# Substitutions in a minibinder against a Sulfolobaceae AP endonuclease

The target is AP endonuclease from Sulfolobaceae: MMRRAHTDEMKTSLRADKIIQKLIQEFEKNKELLRQAGWIVSDVNSFEWWDGLKTADEILISSILVQMTKWEIVKKVIERLRQIGLNKLDKLANLSEEEIEELIKGVNFYKTKAKRLKKLATIVKEKGLENIVKNEKTLKEIEGIGDETAESLQLFVANLPVFPRSEYASRILSRILGEKISKKEAKILAESYLKDDVYKLKLFHAGIVTIGKIFCLSKPKCNSCIFKDLCAYYKHVVKS

The starting minibinder is: MEEYDKENKEDRKKLFEEVLSNSGPIIQEDDFDPEFLKAFFGIKDEEDLENILEVLSGEDQEEMRKIMRRR

In silico complex, binder last:
């Protein structure tokens, strides 16, 4: 009797692992879909995962600029900064907030973001970018860098085996599994299965974001979703 | 993180601060749905909206008001 209860819980745990495994297998097969959403599957240590950005500096700058802003606008600003050699945080630290405002004009909330970018740039100039991104506590204390962004930077810049807590992961896993999965629980599930496989952690995050942006929206496009046949939400909420 | 009480003014501000701190490298769609945003932040009236605008510099506040009115 007790072994049947343990077998049922192992079966539930193995179901979550099998779902994650299947999602990763499909992301491996669908790299072009990820590319259309701005994710370039690359070597494990490459910065180019982030839509072909070239440097750690550019990734950090974009992480401040992208909040509630179209990526296309952020990308244009990054390219403009690159053309004039100001895609470097230690150089941005030498500019006034007003000068930074003019450089990033076009992103939403650019005055607030200019202030935050100046502060980030100053900290980078003082402590060094690599030292900052390797230290989770230091990252999370920087204005404009919350838990999700800090964990994303640890994964994609510092190449640490950290899965970012994210609303996309929470929403998508909850809908597929048919149970409430918090951002923290989604992070734990991914890290428990993938452990220290940084490449697969990057791929899973990129794929989850891709699905969240194309199909699994707040008002989800379930009939077009490539995972509808294994999705509890589709079976019990959409089709019922 | 999921501990925010959307009926509490200070929690609502903290939630907006978190949104402006946690967009990650994710490419955002040009899809600011005012109905979704109002539900997400627990905004029922203009006082609730003004409460969260304090997170933004003054000139950015009007930009957020325009977003909340758009379709």
């Amino acid at each position: 009797m007790m072994r049947r209860a343990h077998t049922d819980e192992m079966k539930t745990s193995l179901r979550a692992d099998k779902i994650i495994q299947k999602l990763i297998q499909e992301f491996e097969k669908n790299k072009e879909l990820l590319r259309q959403a701005g994710w370039i599957v690359s070597d494990v240590n490459s910065f180019e995962w982030w839509d072909g950005l070239k440097t750690a500096d550019e990734i950090l700058i974009s992480s401040i600029l992208v909040q509630m802003t179209k990526w296309e606008i952020v990308k244009k600003v990054i390219e403009r900064l690159r053309q004039i050699g100001l895609n470097k945080l230690d150089k941005l630290a030498n500019l006034s907030e007003e000068e930074i405002e003019e450089l990033i004009k076009g992103v939403n909330f650019y005055k607030t973001k200019a202030k935050r970018l100046k502060k980030l740039a100053t900290i980078v100039k003082e402590k060094g970018l690599e030292n900052i991104v390797k230290n989770e506590k230091t990252l999370k204390e920087i204005e404009g860098i919350g838990d999700e962004t800090a964990e994303s930077l640890q994964l994609f810049v510092a190449n640490l085996p950290v899965f970012p807590r994210s609303e996309y992961a929470s929403r998508i896993l909850s809908r597929i599994l048919g149970e409430k999965i918090s951002k923290k629980e989604a992070k734990i599930l991914a890290e428990s299965y993938l452990k220290d496989d940084v490449y697969k952690l990057k791929l899973f995050h990129a794929g989850i974001v891709t699905i969240g942006k194309i199909f699994c929206l707040s008002k989800p496009k379930c009939n077009s979703c490539i995972f509808k046949d294994l999705c509890a939400y589709y079976k019990h909420v959409v089709k019922s | 993180m999921e501990e925010y009480d959307k009926e509490n003014k200070e929690d609502r501000k903290k939630l907006f601060e978190e949104v402006l701190s946690n967009s990650g490298p994710i490419i955002q769609e040009d899809d600011f749905d005012p109905e979704f945003l109002k539900a997400f932040f627990g905004i029922k009236d203009e006082e609730d909206l003004e409460n969260i605008l304090e997170v933004l510099s003054g000139e950015d506040q009007e930009e957020m008001r325009k977003i909340m009115r758009r379709r």

All structures and binding outcomes here are computational predictions, and none comes from an experiment.

## 1. N22W/L56E

Binder loop residue Asn22 hydrogen-bonds to the backbone of target Asp147, Glu148 and Thr149, while binder Leu56 rests against target Phe109. Does N22W/L56E improve predicted recognition of the target?

No, predicted recognition worsens sharply, and the starting design remains the baseline. No reliable binding arrangement emerges. Tryptophan may be too bulky for the asparagine's site, and glutamate may suit an aromatic neighbour poorly, but their effects cannot be separated.

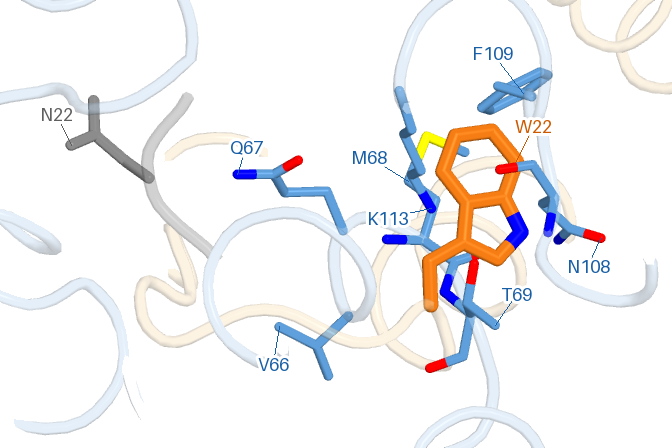
N22W is overlaid on the earlier pose, with the old side chain gray, the new one orange and target residues, including Gln67, Met68 and Phe109, blue. Each close-up shows one of several predicted models, with close polar atoms joined by dashes; a bond that most other predictions lack is treated as absent in the text.

## 2. P25L/E63P

Pro25, in binder helix 2, has no lasting target contact. Glu63, in helix 5, touches target Asn108 and hydrogen-bonds to the Phe109 backbone. How does predicted affinity change with P25L/E63P?

Predicted affinity falls steeply, and the binder's placement becomes uncertain. Proline cannot make the glutamate's hydrogen bond and may distort helix 5, though P25L could also contribute.

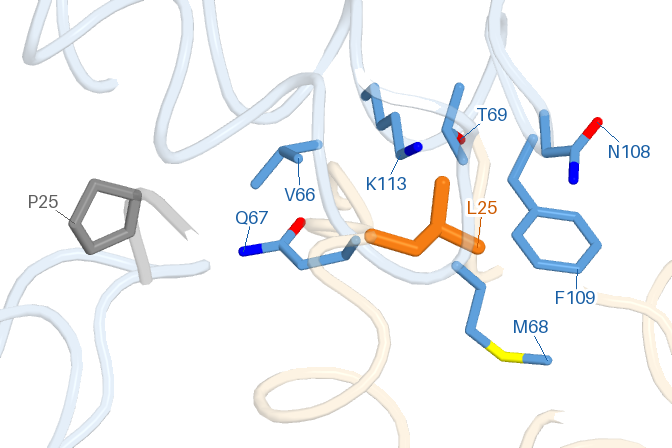
P25L is overlaid on the earlier pose, with target Gln67, Met68 and Phe109 drawn.

## 3. E29K

Glu29, in binder helix 2, lies against target Lys213. Imagine a candidate differing from the baseline only by E29K. How would its affinity compare?

Its predicted affinity is lower, and its contacts cannot be assigned reliably. Reversing the charge beside a target lysine plausibly introduces repulsion.

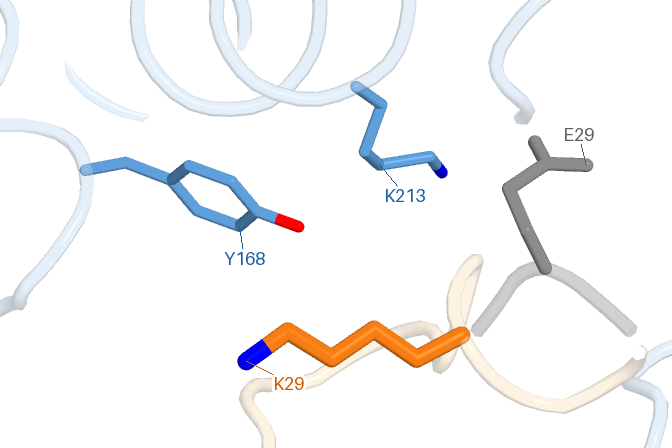
E29K is shown with target Tyr168 and Lys213.

## 4. L20R/F36L

Leu20, in binder helix 1, packs against target Met68 and Phe109, and its backbone hydrogen-bonds to target Gln67 and Arg116. Phe36, in binder helix 3, grazes target Ser218. What effect does L20R/F36L have on binding?

The predicted effect is strongly unfavourable, with no dependable model of the complex. Arginine probably fits badly at a hydrophobic site near target Arg116, although F36L may share the blame.

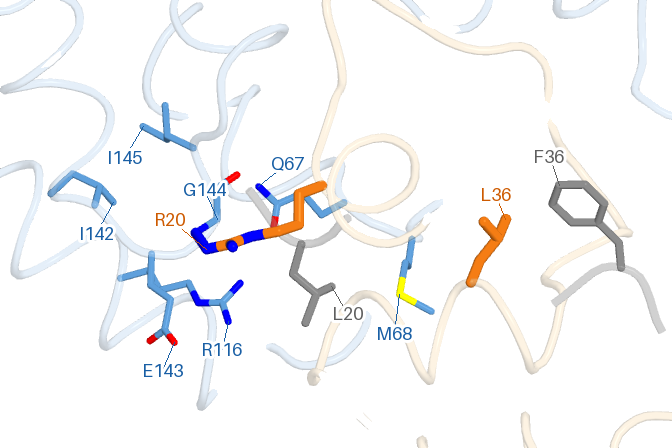
L20R/F36L is shown with target Gln67, Met68, Arg116 and Gly144.

## 5. I27L

Ile27, in binder helix 2, makes no persistent contact with the target. Were the binder to carry I27L, how would it fare against the baseline?

It is predicted to fare better, and I27L enters the baseline. Leu27 has no persistent contact either, and binder Leu20 loses its backbone hydrogen bond to target Gln67. The contacts do not explain the gain.

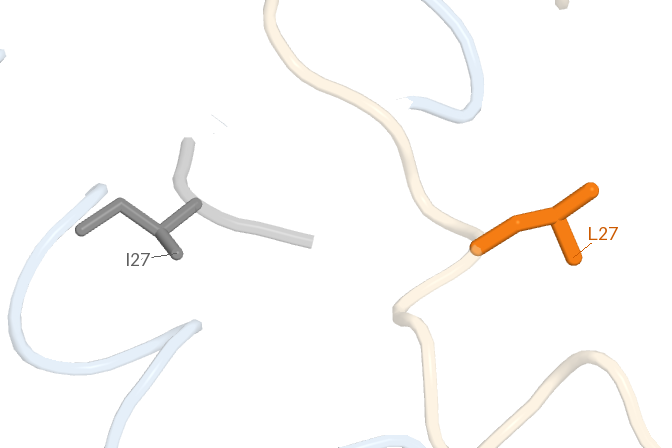
I27L is shown with the old binder overlaid on the new pose and no target residue close enough to draw.

## 6. Q28L/S57E

Gln28, in binder helix 2, brushes target Tyr168 and Lys213. The backbone of binder loop residue Ser57 hydrogen-bonds to target Thr112. Would you expect Q28L/S57E to loosen the binder's hold?

No, the predicted hold is about the same, and the baseline stands. Leu28 meets target Met68, while Glu57 keeps the backbone bond and adds a salt bridge to target Lys115. Binder Glu29 and Asp31 gain salt bridges to target Arg171 and Lys70, respectively. These additions bring no clear benefit here.

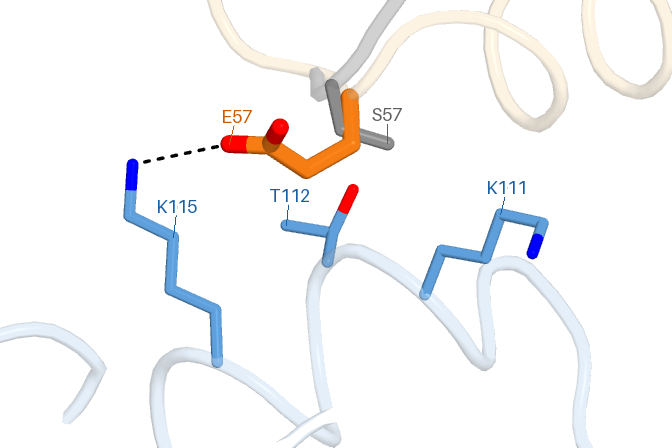
S57E is shown with target Lys111, Thr112 and Lys115.

## 7. S23N/D31N

Both positions lie in binder loops. The Ser23 backbone hydrogen-bonds to target Thr149, while Asp31 has no regular target partner. Does S23N/D31N confer improved recognition?

No, predicted recognition is much worse, and no convincing pose appears. Asparagine may crowd the serine's site, or losing the negative charge at 31 may matter.

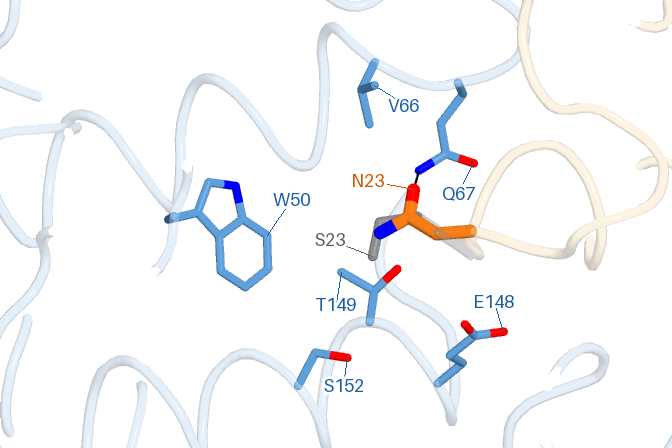
S23N is shown with target Gln67, Glu148 and Thr149.

## 8. I26K/V55T

Ile26, in binder helix 2, leans on target Glu167. Val55, in binder helix 4, skims target Thr112 and Arg116. What happens to predicted affinity with I26K/V55T?

Predicted affinity falls. The binder adopts a different pose, with Lys26 against target Ala37 and Thr55 lacking a stable contact. Both substitutions replace hydrophobic side chains with polar ones, and either could unsettle the earlier arrangement.

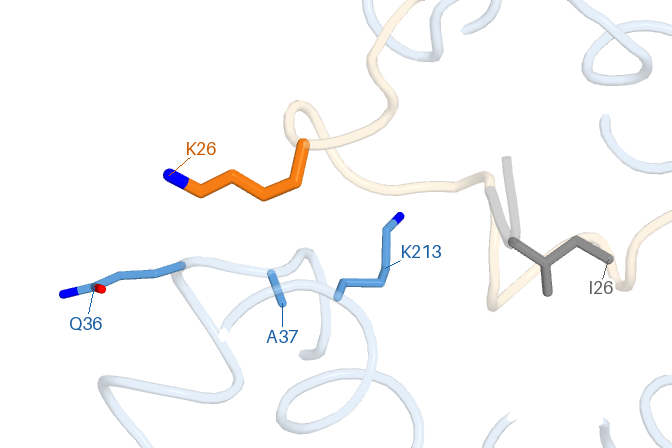
I26K is shown with target Gln36, Ala37 and Lys213, with the old binder overlaid on the new pose.

## 9. N22D

Binder loop residue Asn22 sits against target Gly146 and Glu148 and hydrogen-bonds to the backbone from Asp147 to Thr149. If a candidate differed only by N22D, how would its affinity compare?

Its predicted affinity is comparable, so the baseline is kept. Asp22 retains the bonds to the target backbone at Glu148 and Thr149, loses that at Asp147 and adds one to the Thr149 side chain. Its similar size probably preserves the fit, while the like charge of target Glu148 may offset any gain.

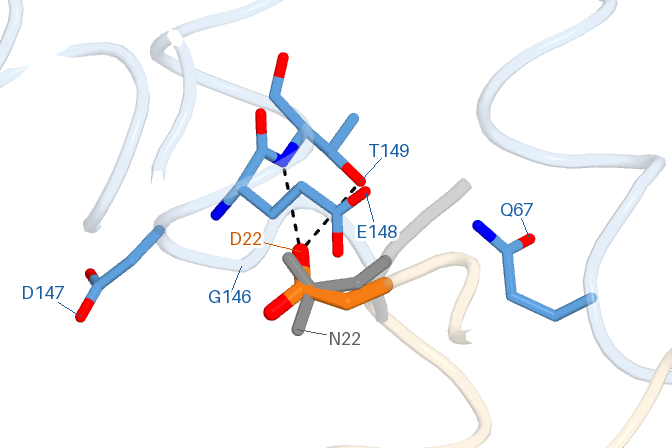
N22D is shown with target Gly146, Asp147, Glu148 and Thr149.

## 10. L20F

In the current baseline, Leu20 of binder helix 1 contacts target Phe109, and its backbone bonds to target Arg116. How would you characterise the effect of L20F?

Predicted binding suffers greatly, and the binder cannot be placed with confidence. Since phenylalanine is also hydrophobic, this site probably selects for size and shape too.

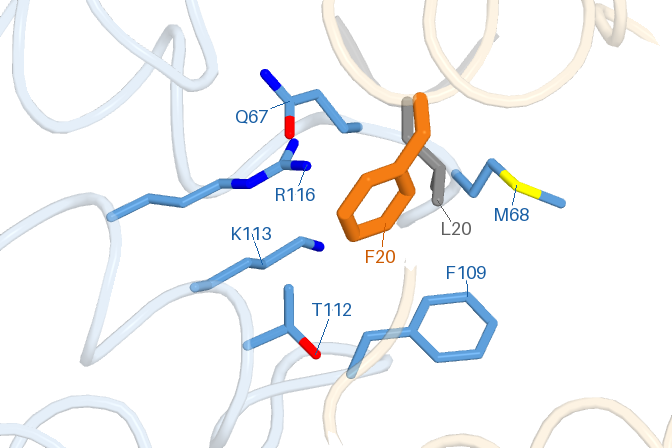
L20F is shown with target Met68, Phe109 and Arg116.

## 11. N22D/G24T

Binder Asn22 bonds to the target backbone from Asp147 to Thr149. Gly24, in the same binder loop, only just reaches target Glu148 and Tyr168. How would a binder carrying N22D/G24T fare?

It is predicted to do better, and both substitutions join I27L in the baseline. Thr24 packs against target Trp39 and Val209 and hydrogen-bonds to Glu148. Asp22 exchanges its earlier bonds for one from its backbone to target Gln67, and binder Ser23 gains contacts with target Ser63 and Glu148. Because N22D alone is neutral, Thr24 likely drives the gain, perhaps by filling empty space, though it may depend on Asp22.

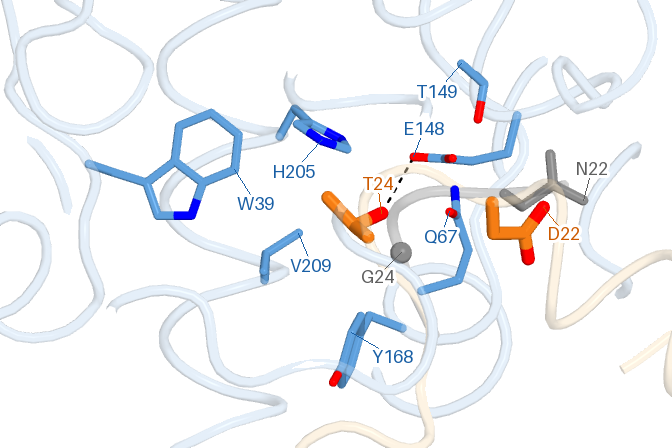
N22D/G24T is shown with target Trp39, Gln67, Glu148 and Val209.

## 12. V55A/L56N

Val55, in binder helix 4, lightly touches target Thr112 and Arg116, and the adjoining loop residue Leu56 packs against target Phe109. Would you expect V55A/L56N to loosen the hold?

Yes, the predicted hold loosens greatly, leaving no trustworthy pose. As in candidate 1, a polar residue replaces Leu56, suggesting that its hydrophobic contact matters, but neither candidate isolates that position.

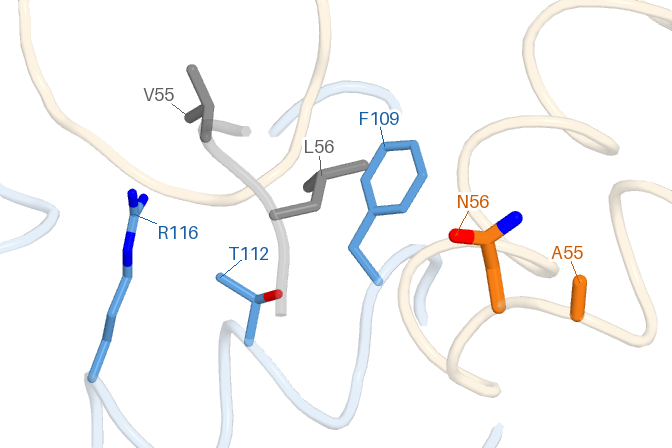
V55A/L56N is overlaid on the earlier pose, with target Phe109, Thr112 and Arg116.

## 13. F32Y/E63I

Binder loop residue Phe32 rests on target Met68. Glu63, in binder helix 5, contacts target Asn108 and bonds to the Phe109 backbone. Does F32Y/E63I improve recognition?

No, predicted recognition is far worse. Tyr32 keeps its packing and adds hydrogen bonds to the backbone of target Met68 and Thr69. Ile63 still touches target Phe109 but loses the hydrogen bond and the Asn108 contact. That loss would also fit candidate 2, although burying the tyrosine hydroxyl could carry its own cost.

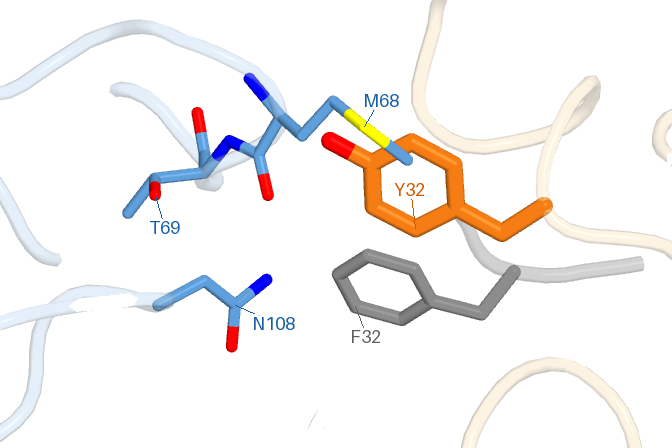
F32Y is shown with target Met68, Thr69 and Asn108.

## 14. V19M/V55E

Val19, in binder helix 1, packs against target Met68, while Val55, in helix 4, has only marginal contact with target Thr112 and Arg116. How does V19M/V55E change predicted affinity?

Predicted affinity drops sharply, with no well-defined complex. Methionine may crowd target Met68. Alternatively, Val55 may support the binder's fold, since every candidate replacing it does worse, though always alongside another substitution.

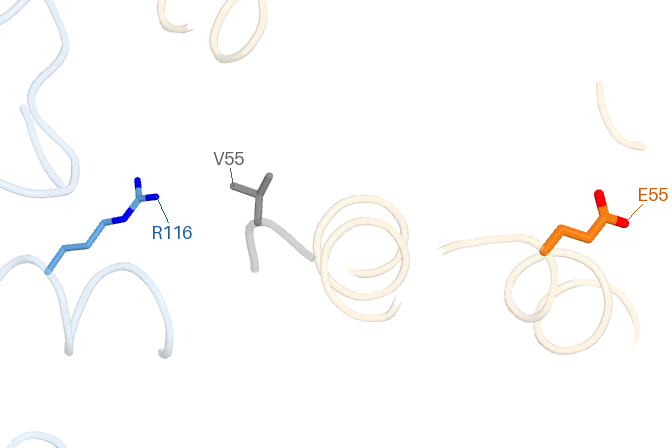
V55E is overlaid on the earlier pose, with target Arg116.

## 15. Q28L/S57E

With N22D/G24T now present, Gln28 in binder helix 2 grazes target Lys213. Binder loop residue Ser57 touches target Thr112 and bonds to it through its own backbone. Would you expect Q28L/S57E to loosen this baseline's hold?

No, the predicted hold tightens, and both substitutions are kept. Leu28 has no lasting contact, while Glu57 lies along target Lys111, Thr112 and Lys115, forming a salt bridge with Lys115. Binder Asp22 leaves target Gln67 and returns to Gly146 and Glu148. Charge pairing may help, but the same bridge appears in candidate 6 without a gain, so the benefit seems to depend on N22D/G24T.

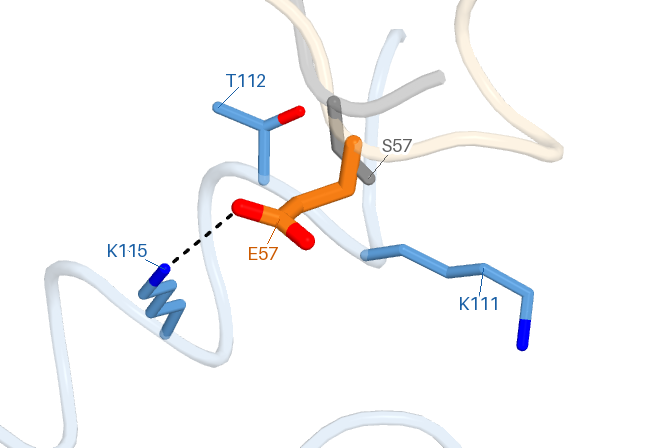
S57E is shown with target Lys111, Thr112 and Lys115.

## What the predictions favour

The best design carries N22D/G24T/I27L/Q28L/S57E and is predicted to bind far better than the starting design, with a confidently modelled interface: MEEYDKENKEDRKKLFEEVLSDSTPILLEDDFDPEFLKAFFGIKDEEDLENILEVLEGEDQEEMRKIMRRR

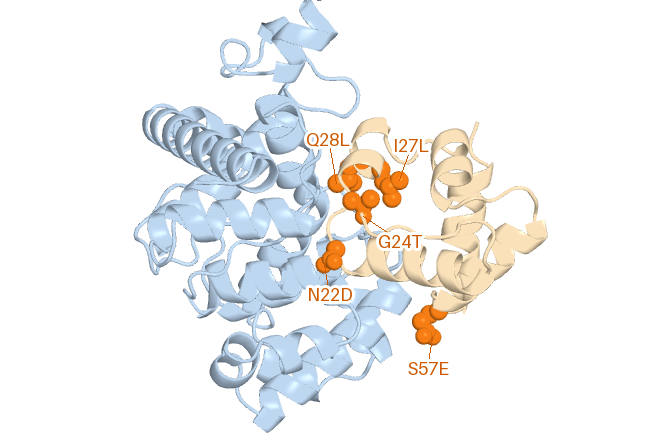
The final complex is shown with the target pale blue, the binder pale orange and side chains that differ from the start as orange spheres.

The predictions favour hydrophobic cover for target Phe109, supplied by binder Leu20, Leu56, Met64 and Ile67, and for target Met68, supplied by Val19 and Phe32. Nearby, binder Asp60 and Glu63 hydrogen-bond to the target backbone.

Small polar residues at binder positions 21 to 23 suit the target stretch from Gly144 to Thr149. Thr24, alongside Asp22, and Leu27 are also favoured, although neither Thr24 nor Leu27 holds a steady target contact in the final model.

Acidic binder residues match the target's basic ones: Glu17 pairs with Arg116, Glu18 with Lys183, Glu29 with Arg171, Asp31 with Lys70, Glu57 with Lys115 and Glu59 with Lys111.

The clearest things to avoid in the binder are phenylalanine at 20 and lysine at 29. With less certainty, paired substitutions also argue against arginine at 20, larger side chains at 19, 22 or 23, polar residues at 56, and replacing Val55 or Glu63.